# Nanobody substitutions against the helical face of SSP1692

The nanobody covered a mostly helical surface of UPF0223 protein SSP1692, from the Terrabacteria group. Aromatic and aliphatic side chains lay there among glutamates and small polar residues, with loops completing the site.

Target sequence: MEYQYPIDLDWSNDEMMQVVSFFNAVESYYESSVEGEKLLDRYKQFKKIVPGKAEEKQIFKEFENSSGYSSYHAVKAVQSSPDQKLFSAKSK

Starting nanobody: EVQLVESGGGLVQPGRSLTLSCAASGFKFGIAVMGWYRQAPGKQRELVAAIFLSRINYADSVKGRFTISRDNAKNSIYLQMNSLRPEDTALYYCAAYRFLTERLYWGQGTQVTVSS

Structure prediction before any mutation:
Amino acid sequence: MEYQYPIDLDWSNDEMMQVVSFFNAVESYYESSVEGEKLLDRYKQFKKIVPGKAEEKQIFKEFENSSGYSSYHAVKAVQSSPDQKLFSAKSK
Amino acid sequence: EVQLVESGGGLVQPGRSLTLSCAASGFKFGIAVMGWYRQAPGKQRELVAAIFLSRINYADSVKGRFTISRDNAKNSIYLQMNSLRPEDTALYYCAAYRFLTERLYWGQGTQVTVSS
């Protein structure tokens, strides 16, 4: 069984910017606030690039290890309150 | 304030190697998109390599010859340039993209000249 390191997986520039756009929304949720519609739309675009659950979990772990921010928690918070427009980790 | 300080440029012969360094400060380094761009005389600035978390992208023209790396403990990124060619001659810039500001920040550049 060949072992593959994550650093060997290259996104195109467009794909990297789409992934970054989602994490921009997650960072906004923790640092200030974010519109729920924006976060979910960017999550949908992220999932087109990272459709596999295992890779998603790995990337979310890497981001949380580097930032302290849980992307899972941000997405779940928005999904759980569909009538709320603005979200922030600081407001609850 | 964001600061990016490049070093390691110089004059080298074709086929040789050079390592560029960029020391960063004034932002959360581990989650910024970091990269190297270059601008040759008379040309537009172009992406050479970018790194975000453990993910890396290279321009086609440098794949297999250049390697970007990062050291979070030193808040630094590096560009190892092997098998240098005259067409790699350019001013090389360190760049950082910060999510919250949605801005791309630049260093002042370090000159790389590949000539006989």

All structures and binding effects here came from computation rather than experiment. Residues are numbered sequentially along each chain, without an antibody numbering scheme. Each mutant was made from, and compared with, the best design up to that point, called the working design.

## CDR2 and CDR3 against the helices

The p.Phe52Met and p.Leu100Tyr mutant was predicted to bind more weakly than the start. Phe52 in CDR2 had rested on target Phe23, and Leu100 in CDR3 on target Glu27. The mutant could not be placed reliably on the target. Trading a rigid ring for flexible methionine may have loosened the fit, but the bulkier tyrosine could also have been responsible.

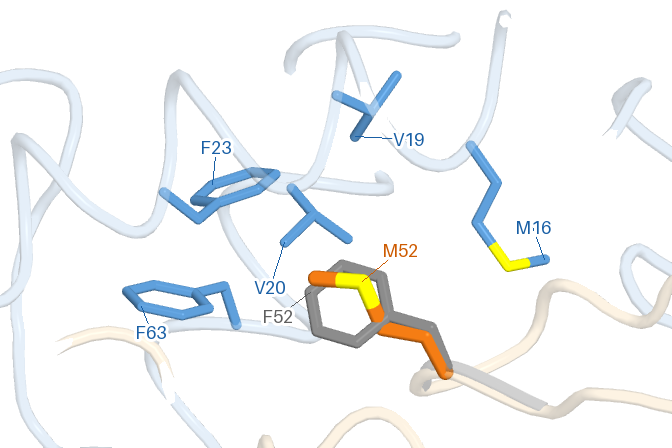
The p.Phe52Met variant laid onto the earlier pose, with the old side chain gray, the new one orange and target residues, including Phe23 and Phe63, blue. These views use one predicted model apiece and draw its polar contacts as dashes; only those that persist from model to model count as bonds in the text.

Combining p.Leu53Asn with p.Arg55Met in CDR2 left predicted affinity about the same, and neither was kept. Leu53 had touched target Glu62 and Phe63, whereas asparagine retained only Phe63. Arg55 had lain against target Trp11 and formed a salt bridge with target Glu55, while methionine met target Met16 and Val19. The nanobody also shifted, bringing its Lys28 against target Tyr69, its Ile31 against target Glu27, and its Gly30 into a backbone-to-backbone hydrogen bond with target Ser66. These gains may have offset the losses.

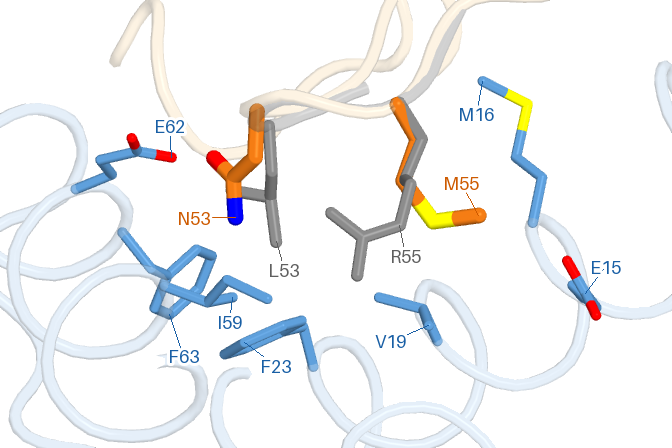
The p.Leu53Asn and p.Arg55Met substitutions near target Met16, Val19, Glu62 and Phe63, with the old binder laid onto the new pose.

## CDR2 beside the target's N-terminal loop

Together, p.Ile56Ala and p.Asn57Val were predicted to strengthen binding greatly, and this mutant became the working design. Ile56 had only grazed target Ile7, Leu9 and Asp10, and alanine stayed similarly marginal beside Leu9 and Met16. Asn57 had brushed target Asp10, Trp11 and Met16, but valine settled against Trp11, Ser12 and Met16. Binder Phe52 also gained contact with target Met16.

Valine plausibly suited the tryptophan and methionine better than an amide, which is costly to withdraw from water. The smaller alanine may have made room, so the benefit belonged to the pair.

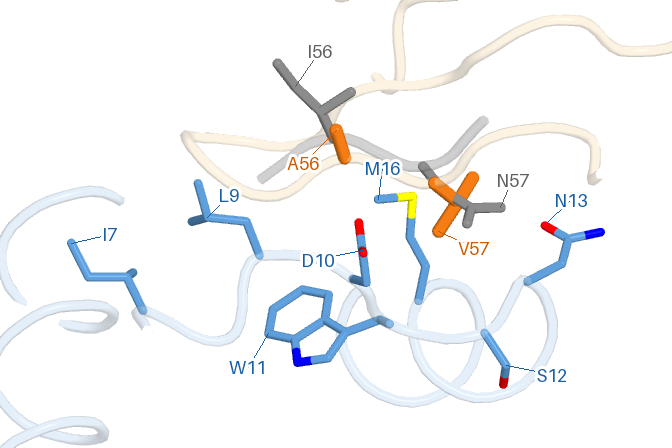
The p.Ile56Ala and p.Asn57Val substitutions beside target Leu9, Trp11, Ser12 and Met16.

## CDR1 and CDR2 across the helices and loop

The p.Phe52Val mutant was a far poorer predicted binder. In the working design, the Phe52 ring lay against target Met16, Val19, Val20 and Phe23, a nonpolar patch spanning two helical turns. No dependable binding position emerged with valine. Since valine is also hydrophobic, the patch probably called for size and shape as well as nonpolar character.

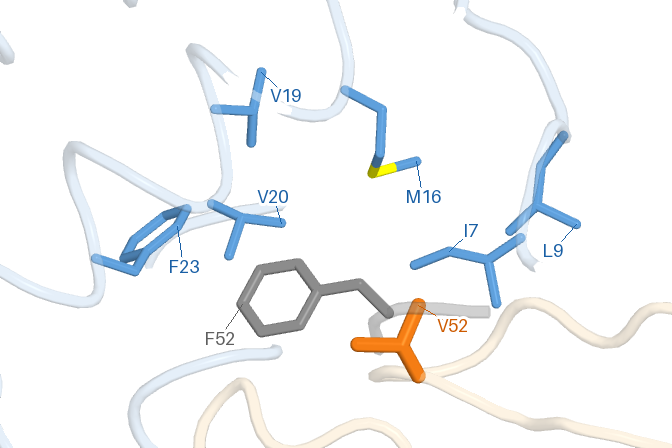
The p.Phe52Val substitution with target Met16, Val19, Val20 and Phe23.

Predicted affinity was much lower with p.Ile31His and p.Ser54Asn. Ile31 in CDR1 had sat against target Phe63, Ser66 and Ser67. Histidine instead touched target Glu27, Ser67 and Tyr69, hydrogen bonding to Glu27 and the Ser67 backbone. In CDR2, Ser54 had hydrogen bonded to target Glu62 through both backbone and side chain, while asparagine hardly engaged it.

Binder Phe52 gained target Phe63, and the Leu100 backbone bonded to target Glu27. The new interactions apparently did not repay the losses, although either substitution could have dominated.

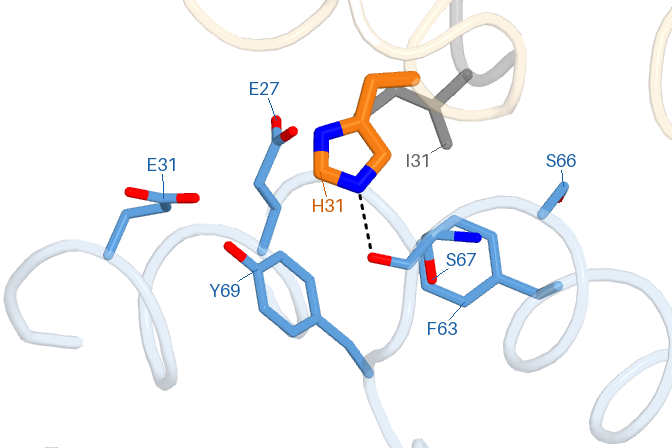
The p.Ile31His substitution among target Glu27, Phe63, Ser66, Ser67 and Tyr69.

On its own, p.Leu53Arg was computed to be strongly unfavorable. Leucine had lain across target Glu62 and Phe63, and the arginine mutant yielded no trustworthy complex. A nearby glutamate can make arginine look attractive, but a long, charged side chain probably fitted badly into a space shared with a phenyl ring.

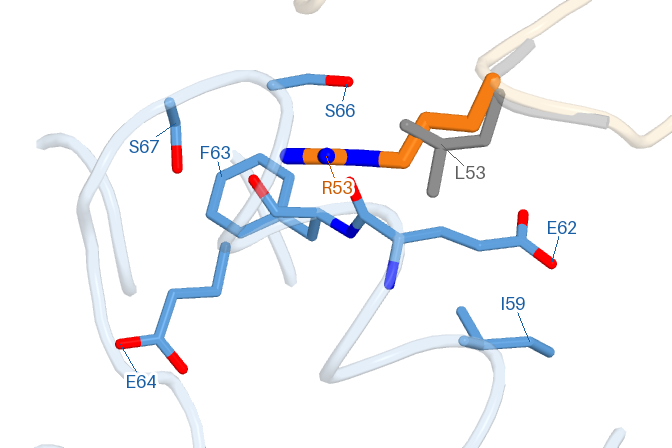
The p.Leu53Arg variant laid onto the earlier pose near target Ile59, Glu62 and Phe63.

The CDR2 pair p.Ala56Thr and p.Val57Asn was predicted to weaken binding. Threonine, like alanine, made only glancing contacts, now with target Asp10, Trp11 and Met16. Restoring Asn57 kept target Ser12 but gave up valine's packing against Trp11 and Met16. This supported a nonpolar residue at binder position 57 without isolating its effect, since position 56 had changed too.

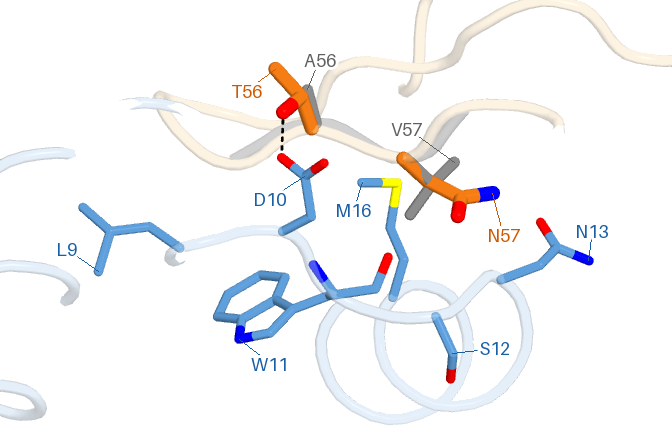
The p.Ala56Thr and p.Val57Asn substitutions near target Asp10, Trp11, Ser12 and Met16.

With p.Leu53Lys, the nanobody was predicted to bind far more weakly. The model offered no reliable arrangement to compare with leucine's contacts on target Glu62 and Phe63. Lysine thus behaved like arginine, suggesting that length and positive charge were unwelcome here whichever group carried the charge.

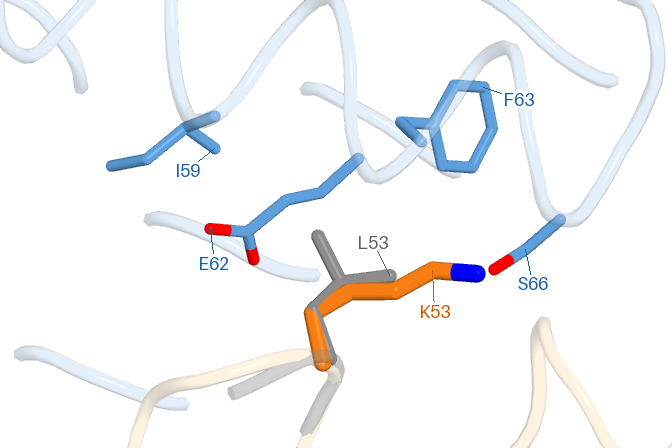
The p.Leu53Lys variant laid onto the earlier pose beside target Ile59, Glu62, Phe63 and Ser66.

The p.Leu53Val substitution lowered predicted affinity, though less severely. Valine still touched target Glu62 but lost Phe63, which binder Phe52 picked up. Valine is shorter than leucine and branches closer to the backbone, so reach may have been the problem. That would also fit the earlier Asn53, which resembled leucine in shape and kept the Phe63 contact in a roughly neutral double mutant.

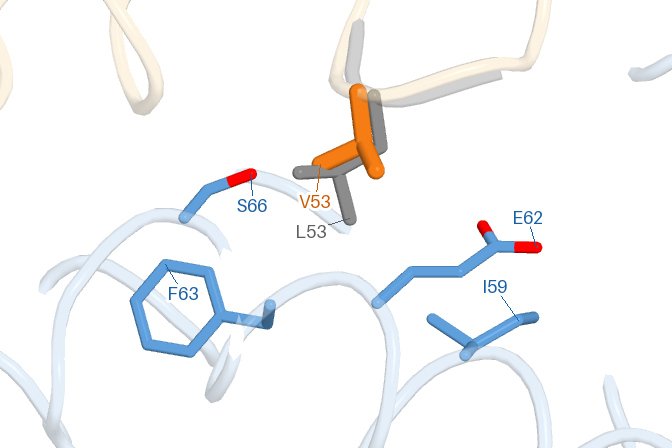
The p.Leu53Val substitution with target Ile59, Glu62, Phe63 and Ser66.

In CDR1, p.Ile31Ala gave a poorer predicted binder. Alanine kept target Ser66 and Ser67 but fell short of Phe63. Elsewhere, binder Lys28 hydrogen bonded to the target Ser67 backbone, Phe52 met target Phe63, and Val57 exchanged target Ser12 for Asn13. As with Val53, contact from Phe52 seemed an inadequate replacement for another side chain's hold on that ring.

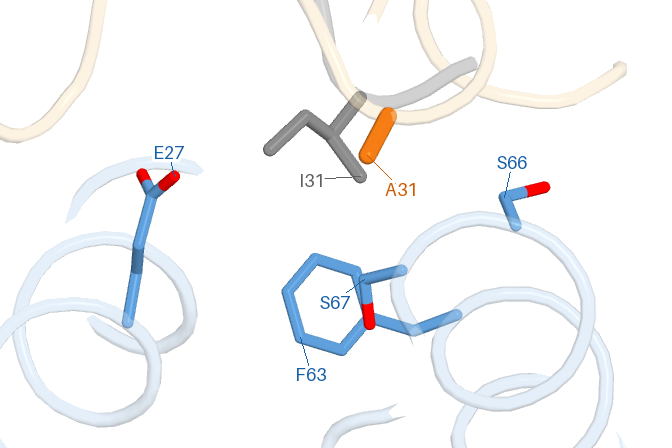
The p.Ile31Ala substitution beside target Glu27, Phe63, Ser66 and Ser67.

## The edge of CDR2

The p.Tyr58Gln substitution made no appreciable difference to predicted binding and was not carried forward. Neither side chain touched the target consistently, which probably explained why so different a residue was tolerated. Neighboring Val57 lost its contact with target Ser12 at no evident cost.

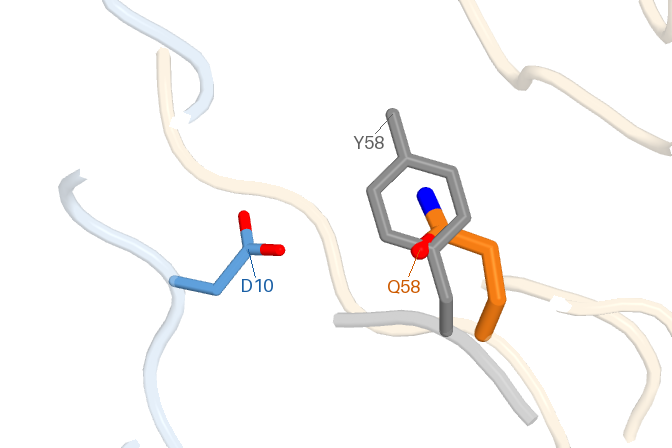
The p.Tyr58Gln substitution with target Asp10.

## CDR3 around target Val20 and Asn24

The p.Phe99Leu mutant was predicted to bind more tightly and became the working design, retaining Ala56 and Val57. Phe99 had touched target Val20 and Asn24. Leucine kept both, added target Phe23 and made a backbone hydrogen bond to Asn24. The smaller side chain may have let CDR3 seat more closely. Phe99 had made those same contacts in the starting design, however, so leucine's advantage may have depended on the altered CDR2.

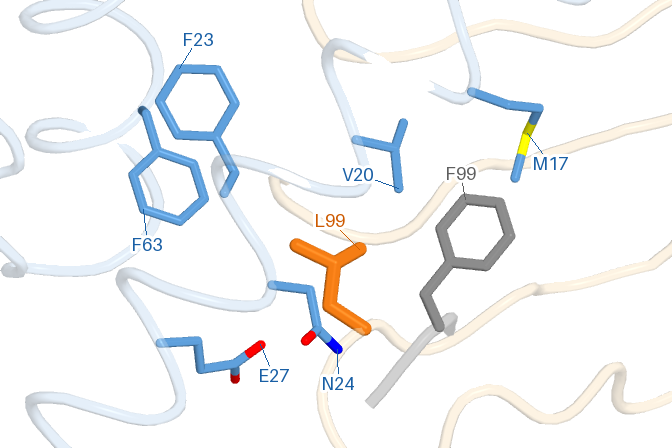
The p.Phe99Leu substitution near target Val20, Phe23 and Asn24.

Introducing p.Ser54Thr with p.Leu99Trp was computed to be unfavorable. Threonine preserved serine's hydrogen bond to target Glu62 and added packing there. Tryptophan kept target Val20 and Asn24 and spread onto Met17 and Ser21, but lost Phe23 and the backbone hydrogen bond. The nanobody moved, and its Tyr97 left target Val20. The large indole may have displaced CDR3, although a cost from threonine could not be excluded.

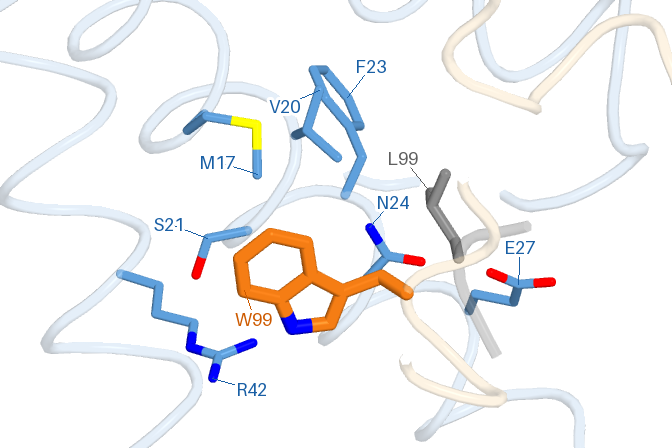
The p.Leu99Trp substitution among target Met17, Val20, Ser21, Phe23 and Asn24.

## The nonpolar patches and their borders

The combination of p.Ile31Leu and p.Arg55Phe was predicted to weaken binding. Leucine kept target Phe63 and Ser67, lost Ser66, and added Glu27 and Tyr69. Arg55 had rested against target Asp8 and Trp11, whereas phenylalanine lay on target Ile59. As the nanobody repositioned, Phe52 gained target Phe63, Leu100 gained target Ser28, and Lys28 lost its hydrogen bond to target Tyr69. Either the departure from the target's loop or the rearrangement of CDR1 might have outweighed the new packing.

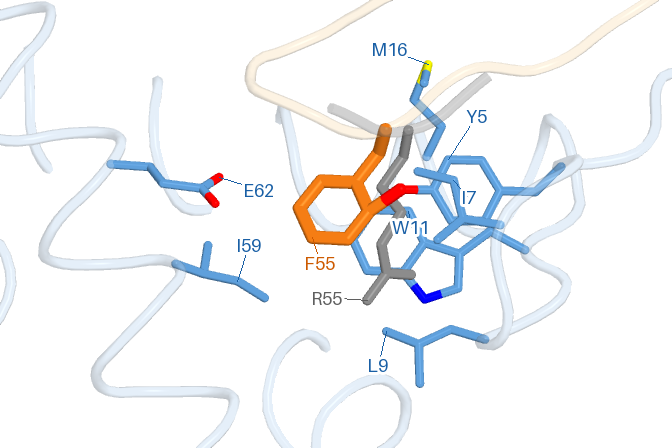
The p.Arg55Phe substitution with target Ile7, Trp11, Met16 and Ile59.

Predicted affinity fell sharply with p.Val33Ile and p.Arg55Lys. In CDR1, isoleucine retained valine's contact with target Val20 and added Met17. Lysine retained arginine's contact with target Trp11 but lost Asp8. These modest differences did not explain so large an effect from two conservative substitutions.

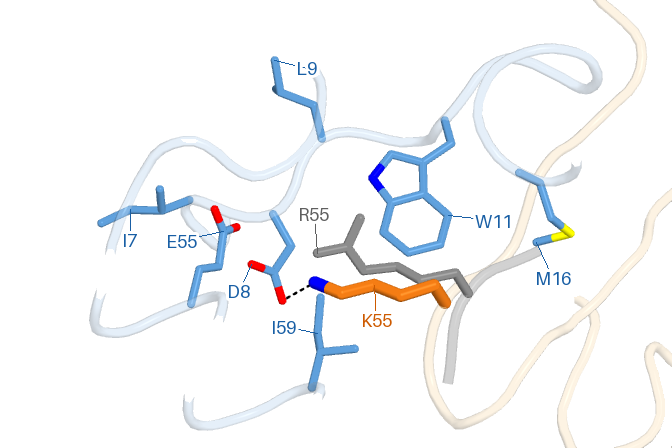
The p.Arg55Lys substitution near target Asp8, Trp11 and Glu55.

The p.Phe52Asn mutant was predicted to bind much more weakly. Phenylalanine had covered target Met16, Val19, Val20 and Phe23, and with asparagine the nanobody's placement became uncertain. Those target side chains offered an amide no good hydrogen bonding partners, so asparagine was probably both too small and too polar.

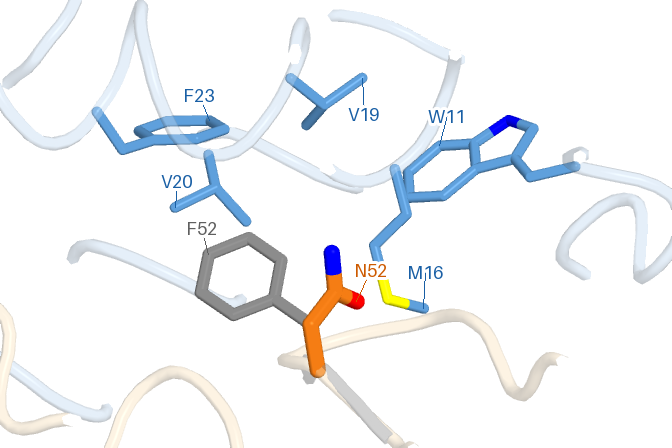
The p.Phe52Asn variant laid onto the earlier pose by target Met16, Val19, Val20 and Phe23.

At the same position, p.Phe52Glu was computed to be highly unfavorable. Again, no convincing complex was obtained once the ring left that patch. Burying a carboxylate there would be costly, but the uncharged replacements had also fared badly, making loss of the broad aromatic surface the likelier common cause.

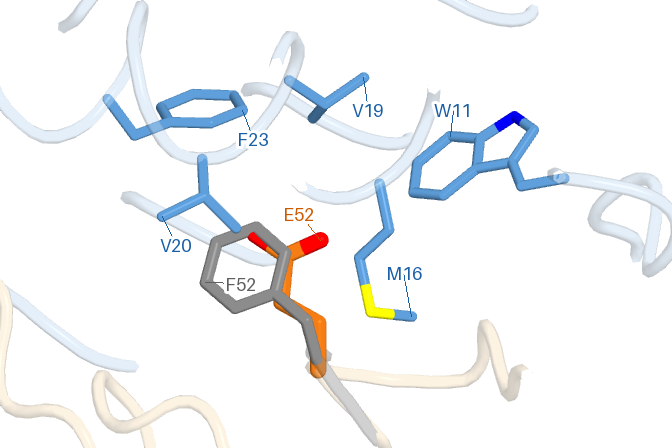
The p.Phe52Glu variant laid onto the earlier pose near target Trp11, Met16, Val19, Val20 and Phe23.

Pairing p.Ile31Leu with p.Glu102Gln produced a poorer predicted binder. Leucine again traded target Ser66 for Glu27 and Tyr69 while keeping Phe63 and Ser67. In CDR3, Glu102 had hydrogen bonded to target Asn24, which glutamine only skimmed. The nanobody shifted in both Leu31 mutants, hinting that isoleucine's shape mattered beyond simply reaching target Phe63, but leucine was never tested alone.

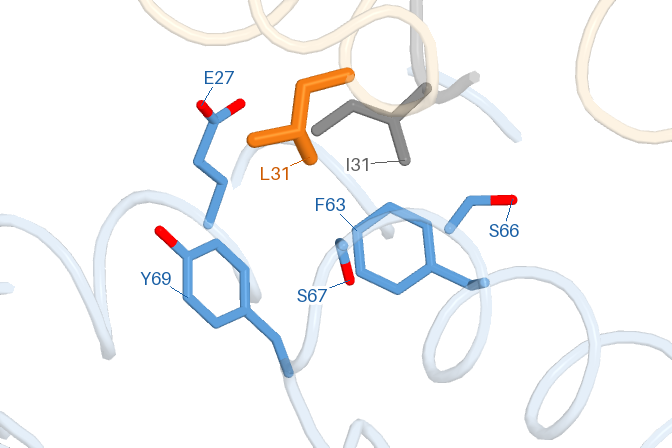
The p.Ile31Leu substitution among target Glu27, Phe63, Ser66, Ser67 and Tyr69.

## The whole interface

The best design carried p.Ile56Ala, p.Asn57Val and p.Phe99Leu. It was predicted to bind far more tightly than the start, with moderate confidence in the modelled interface.

Final nanobody: EVQLVESGGGLVQPGRSLTLSCAASGFKFGIAVMGWYRQAPGKQRELVAAIFLSRAVYADSVKGRFTISRDNAKNSIYLQMNSLRPEDTALYYCAAYRLLTERLYWGQGTQVTVSS

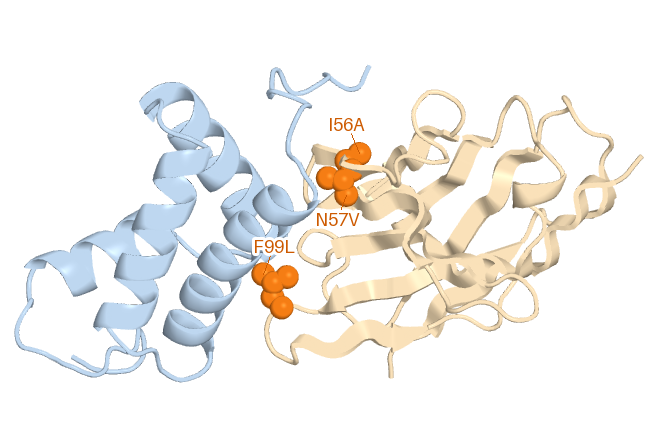
The final complex, with the target pale blue, the nanobody pale orange and side chains differing from the start as orange spheres.

The predictions favored closely fitting nonpolar side chains: an aromatic Phe52 over target Met16, Val19, Val20 and Phe23, with Ile31 and Leu53 both reaching target Phe63. They also favored small Ala56 paired with Val57 against target Trp11 and Met16, and leucine over a larger ring at binder position 99.

Around this core, the preferred model kept hydrogen bonds from binder Lys28, Ser54 and Glu102 to target Tyr69, Glu62 and Asn24, respectively, and held Arg55 against target Asp8 and Trp11. None of these four binder residues was varied alone, so their individual importance was less certain. Binder position 58 tolerated glutamine.

The predictions argued against replacing the ring at binder position 52 with aliphatic or polar side chains, placing long cations at 53, or shortening 31 or 53 until they no longer reached target Phe63.